# Designing a minibinder against a bacterial acylphosphatase

The surface that the binder covered was built around a glycine-rich loop and the arginine-bearing start of a helix. Neighboring strands and loops added exposed aromatic rings and a scattering of polar groups. It belonged to a bacterial acylphosphatase, a small enzyme that hydrolyzes acyl phosphates.

The target had this sequence: MSAERLRRVHGVVHGFVQGVGFRAYARRQAATCGVSGWVRNRADGAVEFCAEGSVTAVEEYLTAMRRGPGYSEVEQVAVLKDEFIELPSGNGFEIRF

The binder, a three-helix miniprotein of 63 residues, began as: HPPLSPEFRAQSDRLYDRYYAAKAAGDPKGVIEALRDMYDFAGDEDERRIILIEFIAVLRSLA

Here is the predicted structure of the unmutated complex.
């Protein structure tokens, strides 16, 4: 049973989310929640991320993404893909520009 | 946290738009200038650090 099943989410955060410390916040939240993945800015003004970990860890991470850091205004977190996985695809959490 | 002013948001958006336009144009000089202005404008130390890392990466790619 488990050892929890692994979950991977690919999402996009819409709102006033660039230039407000969102990527650093996302990395801190990833460490707190125990997820691996990445975060980056998109040319359309959104922040895009991938988060992988236990089901619970990913759910906590999504909650943190919906909140955002204090200067941000998160309007929506759009989940583009949300799947169970059998093996981790990597470790660590990377900020991309 | 108090919300950032509409003026701050508008200037931030203009700077990021400059960066993305220069990137799309394949204009590394424009990218460097945008990143420099973004660094000077940033009101957050974490943002400045992330911008600096990208600035160094762009410079390295020109060497």
């Amino acid at each position: 049973m488990s050892a929890e099943r692994l979950r991977r989410v690919h999402g996009v955060v819409h709102g006033f989310v660039q230039g407000v410390g969102f990527r650093a916040y996302a990395r801190r939240q990833a460490a707190t929640c125990g997820v691996s993945g990445w975060v980056r800015n998109r040319a359309d003004g959104a922040v895009e991320f991938c988060a992988e970990g236990s089901v619970t860890a990913v759910e906590e991470y999504l909650t943190a993404m919906r909140r955002g850091p204090g200067y941000s205004e998160v309007e929506q977190v759009a989940v583009l893909k949300d799947e169970f996985i059998e093996l981790p695809s990597g470790n660590g959490f990377e900020i991309r520009f | 946290h108090p919300p950032l002013s509409p003026e701050f948001r508008a200037q931030s958006d203009r700077l990021y738009d400059r960066y993305y336009a220069a990137k799309a144009a394949g204009d590394p000089k424009g990218v460097i200038e945008a990143l420099r202005d973004m660094y000077d404008f940033a009101g957050d130390e974490d943002e400045r650090r992330i911008i600096l890392i990208e600035f160094i990466a762009v410079l390295r790619s020109l060497a």

Every structure and outcome here was computed, and none came from a binding measurement.

In the starting model, binder His1 and Leu4 lay against target Tyr71, while binder Leu4, Phe8 and Arg9 gathered around target Phe16. Farther along helix 1, binder Tyr16 met target Gly19, and binder Tyr20 met target Arg42 and Ala43. From helix 3, binder Asp46 and Glu47 formed salt bridges with target Arg28 and Arg23, respectively. All three helices touched Phe97, the target's last residue.

A script chose the edits. Each design was made from, and compared with, the best one so far, which we will call the reference.

## 1. Y16F/A42Q

The first design combined Y16F with A42Q, and it outperformed the starting sequence in silico. In helix 1, binder residue 16 lost its hydroxyl but kept its ring, which stayed against target Gly19 and now also met Gln18. In a binder loop, Ala42 had made no lasting contact, whereas Gln42 hydrogen-bonded to the backbone of target Gly19. Elsewhere, binder Met38 left target Phe97.

Glycine leaves its backbone accessible, so this target loop plausibly suited both a flat ring and an amide partner. Neither edit was tested alone, so neither could claim the credit. Both were carried into the new reference.

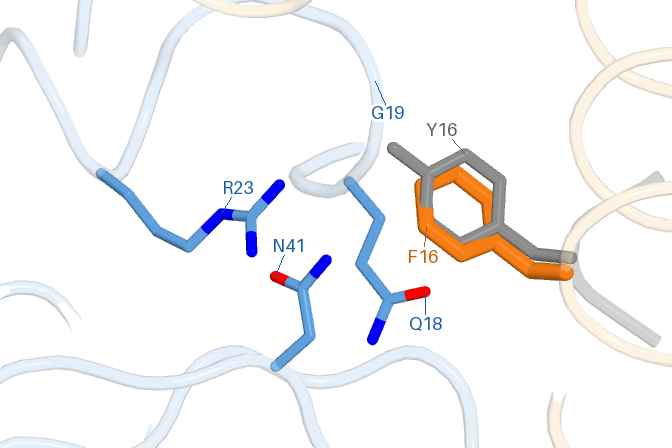
Binder edit Y16F beside target Gln18, Gly19, Arg23 and Asn41, with the old side chain in gray, the new one in orange and target residues in blue. Each close-up shows one of several predicted models, with close polar atoms joined by dashes; a bond that most other predictions lack is treated as absent in the text.

## 2. R18E/Y20H

R18E/Y20H, a pair of edits in helix 1, ranked worse and was dropped. Binder position 18 had no persistent contact with either side chain. Binder Tyr20, however, had rested against target Arg42 and Ala43 and hydrogen-bonded to the backbone of Asn41. Histidine kept only the Ala43 contact.

Binder Phe16 gained target Asn41 and binder Met38 regained target Phe97, without rescuing the design. The shorter ring may have lacked tyrosine's reach, although the charge reversal at position 18 could also have mattered.

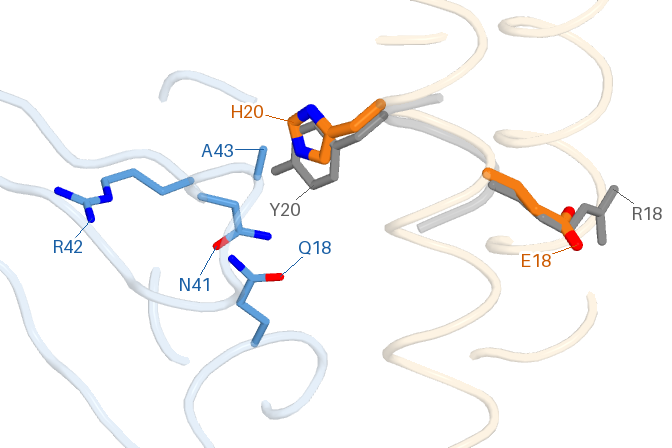
Binder edits Y20H and R18E, shown with target Gln18, Asn41, Arg42 and Ala43.

## 3. S12N

The single edit S12N was predicted to be advantageous. Serine at this helix 1 position had only grazed target Gln18 and Gly19. Asparagine made a hydrogen bond to the backbone of Gln18, and binder Tyr20 gained a hydrogen bond to the same target residue.

The longer amide probably spanned a gap that serine's hydroxyl could not. Asn12 joined Phe16 and Gln42 in the reference.

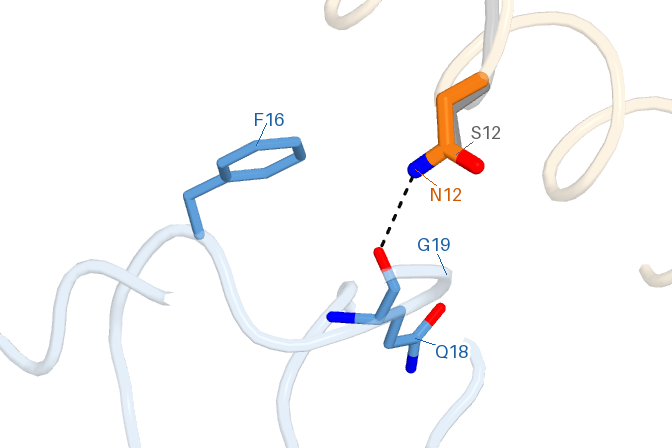
Binder edit S12N near target Phe16, Gln18 and Gly19.

## 4. D13R

Next came D13R, which the calculation favored. Binder Asp13, in helix 1, had made no stable contact, and arginine merely brushed target Gln18, Ala43 and Gly45. More changed at a distance: binder Ile50 gained target Ala24, and binder Ile53 reached target Phe97 as binder Tyr19, Leu35 and Ile51 withdrew from it.

These contacts offered no clear explanation. The new charge or length may have altered how the binder sat on the target. This design became the reference.

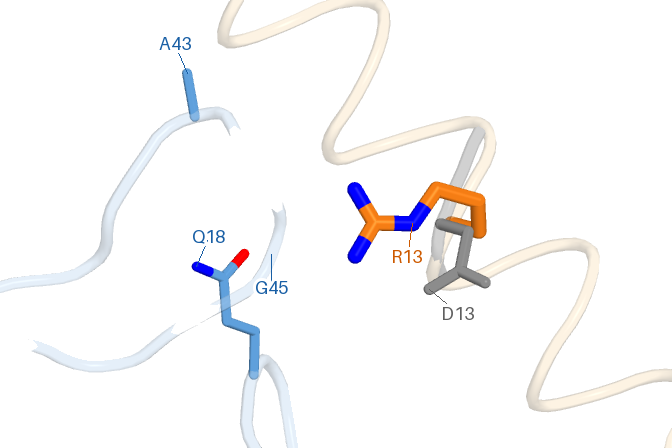
Binder edit D13R with target Gln18, Ala43 and Gly45.

## 5. L4P/Y20H

With L4P/Y20H, the design underperformed in silico and was set aside. In the binder's opening loop, proline preserved leucine's contacts with target Phe16 and Tyr71. Binder His20 kept the hydrogen bonds that tyrosine was by then making, to target Gln18 and the backbone of Arg42. It still touched Ala43 but no longer nestled against Gln18 or Arg42.

Elsewhere, binder Asn12 met target Phe16, and binder Glu47 lost its hydrogen bond to the backbone of target Gly21. The smaller ring may have covered the surface less well, but its effect could not be separated from proline's restriction of the loop.

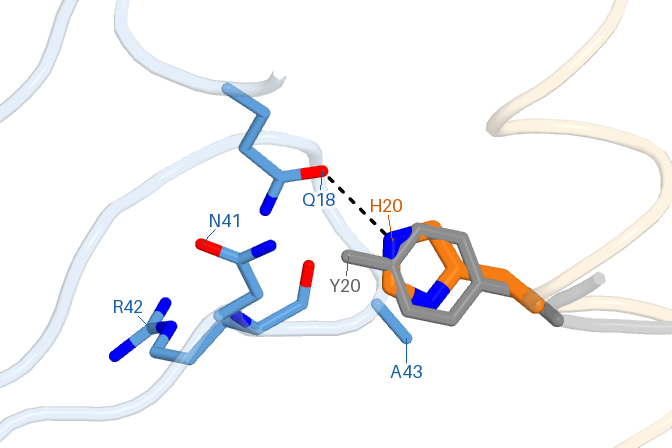
Binder edit Y20H among target Gln18, Asn41, Arg42 and Ala43.

## 6. R13T/E47Q

R13T/E47Q was disfavored by the calculation, so the reference stood. Threonine at binder position 13 gave up arginine's light contacts. In helix 3, binder Glu47 had lain against target Gly19 and Gly21, hydrogen-bonded to the Gly21 backbone and paired with Arg23. Glutamine retained only a simple contact with Gly21.

A carboxylate can accept a backbone hydrogen bond while pairing with an arginine, and a neutral amide cannot make that salt bridge. This was a likely cost, though the design also removed the previously favored Arg13.

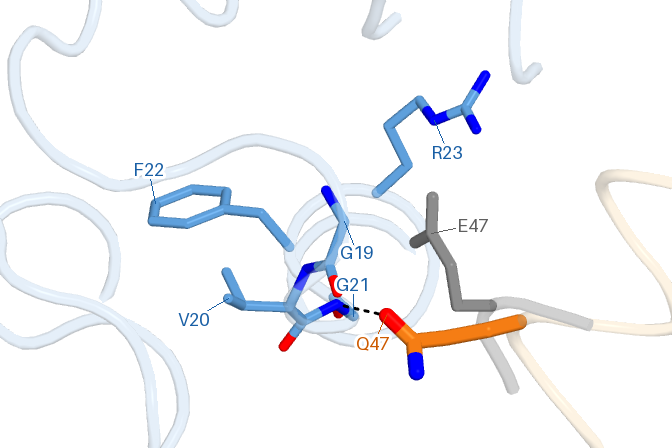
Binder edit E47Q alongside target Gly19, Val20, Gly21, Phe22 and Arg23.

## 7. R9M

R9M ranked far worse than the reference and was discarded. In the reference, binder Arg9 did two jobs from helix 1: it leaned on target Phe16 and formed a salt bridge with target Glu73. Methionine preserved only the contact with the ring.

Binder Tyr20 also lost its hold on target Gln18, and binder Ile50 left target Ala24, while binder Phe16, Tyr19 and Leu35 gained target Phe97. The salt bridge may therefore have helped to position the whole helix, a job that a nonpolar chain could not take over.

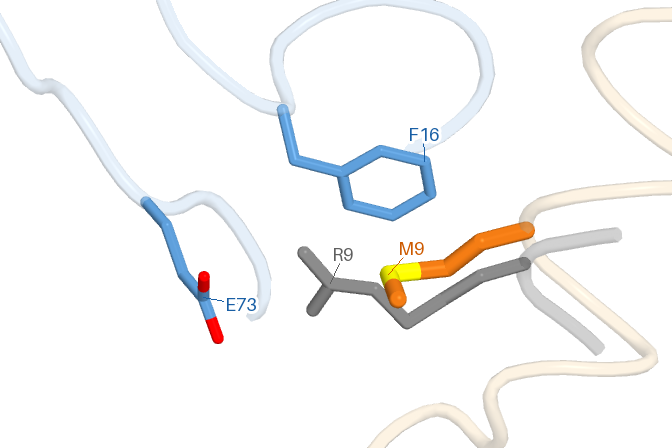
Binder edit R9M next to target Phe16 and Glu73.

## 8. I50L

I50L was predicted to be tolerated, ranking about level with the reference. In helix 3, leucine maintained isoleucine's contacts with target Arg23, Ile95 and Phe97, and lost the one with Ala24.

This largely nonpolar patch seemed to accept either branching pattern, and the Ala24 contact appeared dispensable. With nothing gained, the reference kept Ile50.

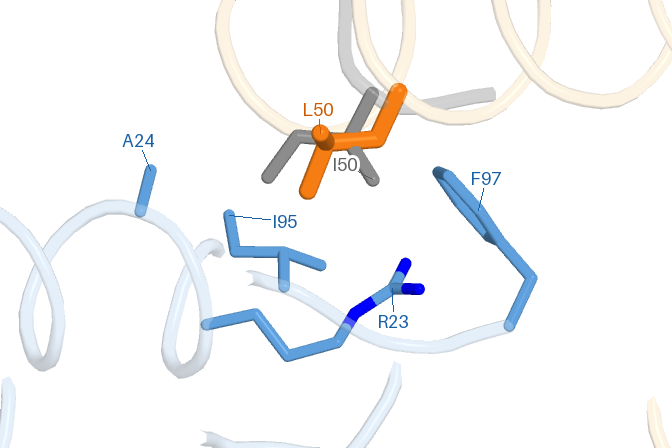
Binder edit I50L with target Arg23, Ala24, Ile95 and Phe97.

## 9. F8W

Enlarging a helix 1 ring through F8W left the ranking essentially unchanged. Tryptophan lay against target Phe16, just as phenylalanine had, and found no additional partner. The smaller ring apparently supplied all the useful contact already, and the binder retained Phe8.

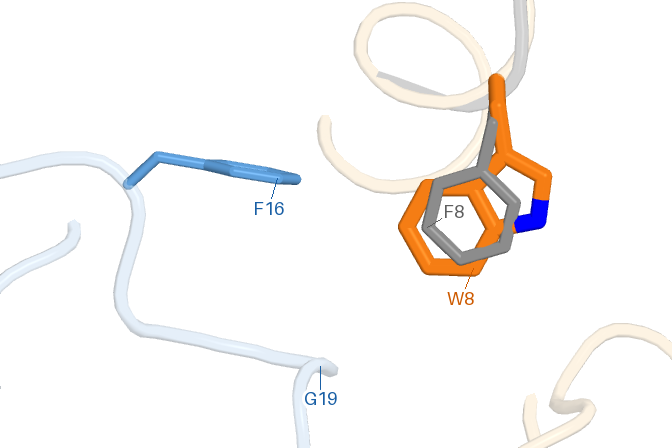
Binder edit F8W near target Phe16 and Gly19.

## 10. F8W/R9K

The calculation neither favored nor disfavored F8W/R9K. Both new side chains stayed against target Phe16, and binder Lys9 preserved the salt bridge with target Glu73.

Lysine, like arginine, offers a hydrocarbon stem and a positive tip. The contrast with methionine suggested that the charge mattered. Neither edit was carried forward.

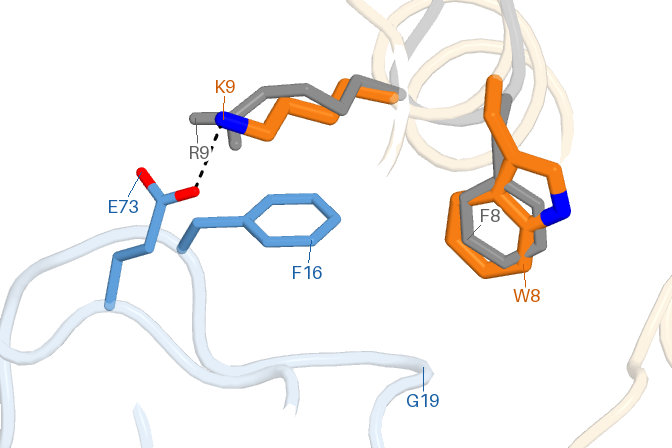
Binder edits R9K and F8W, shown with target Phe16, Gly19 and Glu73.

## 11. L4E

L4E, in the binder's opening loop, was predicted to be damaging. Leucine had bridged the rings of target Phe16 and Tyr71, whereas glutamate only skimmed Tyr71. Binder Pro3 picked up a contact with that tyrosine, which did not make up the difference.

A carboxylate is costly to remove from water, and it probably made a poor partner for this aromatic patch. Leu4 stayed in the reference.

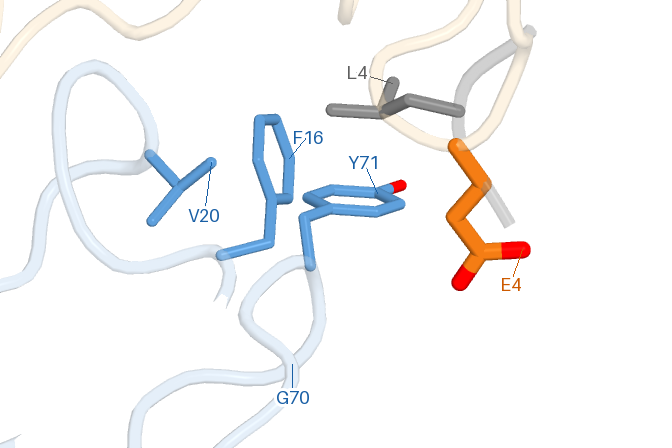
Binder edit L4E with target Phe16, Val20, Gly70 and Tyr71.

## 12. E54R

The charge reversal E54R ranked worse and was not kept. From helix 3, arginine touched target Phe97 as glutamate had, but the neighboring binder Ile53 lost its contact with that ring.

The longer side chain may have disturbed the local fit, or a positive charge may have been unwelcome near an arginine-rich surface. Binder Glu54 had shown no salt bridge to the target, so the electrostatic reading remained tentative.

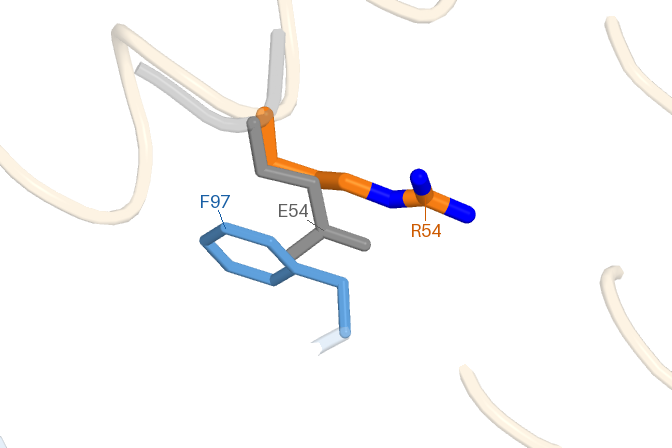
Binder edit E54R beside target Phe97.

## 13. E54W

At the same position, E54W underperformed in silico by a wide margin. Tryptophan kept the contact with target Phe97 and even added one with target Arg23, so the contacts alone did not account for the result.

Like arginine, tryptophan added bulk and removed a negative charge, and either change might have been responsible. Touching more of the target was no guarantee of a better design. The reference kept Glu54.

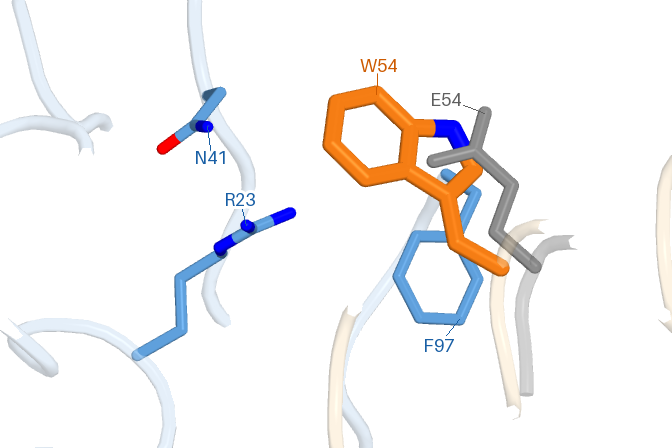
Binder edit E54W with target Arg23, Asn41 and Phe97.

## 14. R9K

On its own, R9K ranked about the same as the reference. Lysine again rested on target Phe16 and paired with target Glu73, while binder Asn12 gained a contact with target Phe16.

With no accompanying edit, this design strengthened the inference that position 9 called for a long, positive side chain, whether arginine or lysine. Arg9 remained in place.

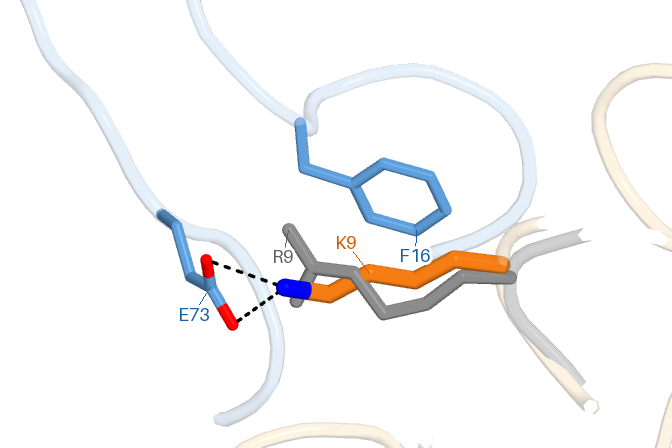
Binder edit R9K near target Phe16 and Glu73.

## 15. R9I/E54D

The pair R9I/E54D was disfavored, leaving the reference unchanged. Binder Ile9 still met target Phe16 but could not form the salt bridge with Glu73. Binder Asp54 stayed in touch with target Phe97, and binder His1 gained a hydrogen bond to the backbone of target Gly70.

The lost salt bridge echoed R9M, although the setback here was smaller. Whether shortening the acid at position 54 helped or hurt remained unresolved.

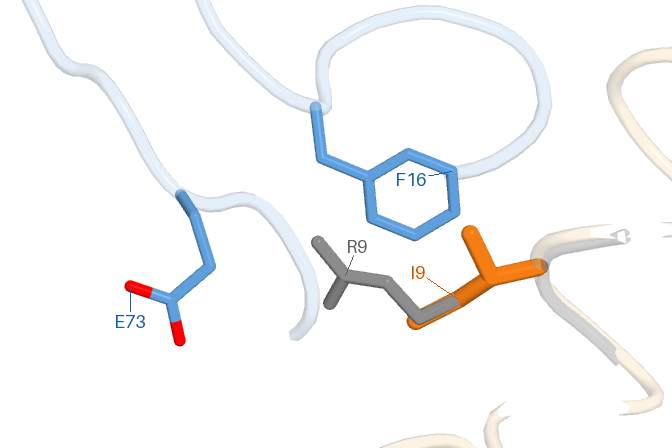
Binder edit R9I beside target Phe16 and Glu73.

## 16. R13S/Y20L

R13S/Y20L was predicted to be severely damaging and was not adopted. Binder Ser13 made only glancing contact with target Ala43. Binder Leu20 sat against Ala43 too, but surrendered all of tyrosine's interactions with target Gln18 and Arg42, including the hydrogen bonds.

The changes ran along helix 1. Binder Phe16 gained target Asn41, Arg42 and Ala43, while binder Phe8 left target Phe16, binder Arg9 lost its salt bridge, and binder Asn12 lost its backbone hydrogen bond. The helix seemed to have shifted, perhaps for want of tyrosine's ring and hydroxyl, although removing Arg13 could have contributed.

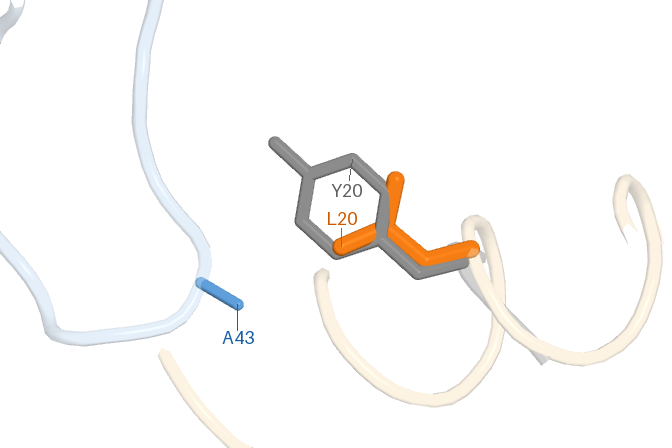
Binder edit Y20L near target Ala43, with the old binder laid onto the new pose.

## What the predictions favored

The best design overall was design 4, which carried Y16F/A42Q, S12N and D13R. It ranked far better than the start, and its interface was predicted with confidence.

Its sequence was: HPPLSPEFRAQNRRLFDRYYAAKAAGDPKGVIEALRDMYDFQGDEDERRIILIEFIAVLRSLA

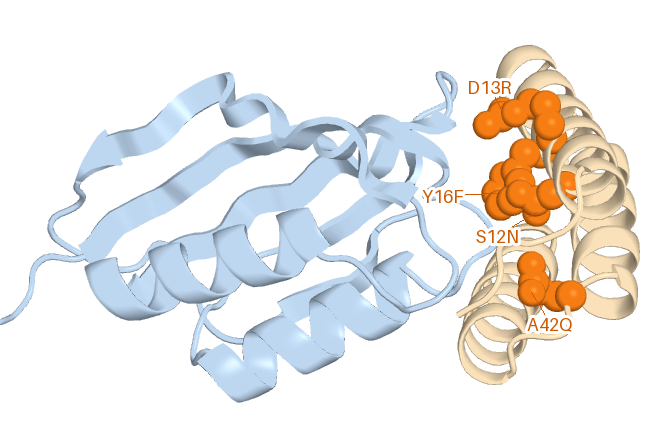
The whole final complex, with the target in pale blue, the binder in pale orange and the side chains that differ from the start as orange spheres.

So what did this target want from a binder? Around target Phe16 and Tyr71, the predictions favored nonpolar cover, with leucine at binder position 4 and either phenylalanine or tryptophan at position 8. At position 9 they favored arginine or lysine, which could lie on the target's ring and still pair with its Glu73.

Along target Gln18 and Gly19, the favored designs used amides to reach the backbone: binder Asn12, and Gln42, which arrived together with binder Phe16. Arginine was preferred to aspartate at position 13, for unclear reasons. Binder Tyr20 linked target Gln18 to the Arg42 loop, and every design that replaced it ranked lower, though each carried a second edit.

On helix 3, the best model set binder Asp46, which was never varied, and Glu47 against target Arg28 and Arg23. Isoleucine or leucine served at position 50, and glutamate was preferred at position 54, beside target Phe97.

The predictions argued against an acid at binder position 4, an uncharged residue at 9, and arginine or tryptophan at 54. With less certainty, because the edits came in pairs, they also argued against shrinking binder Tyr20 or neutralizing Glu47.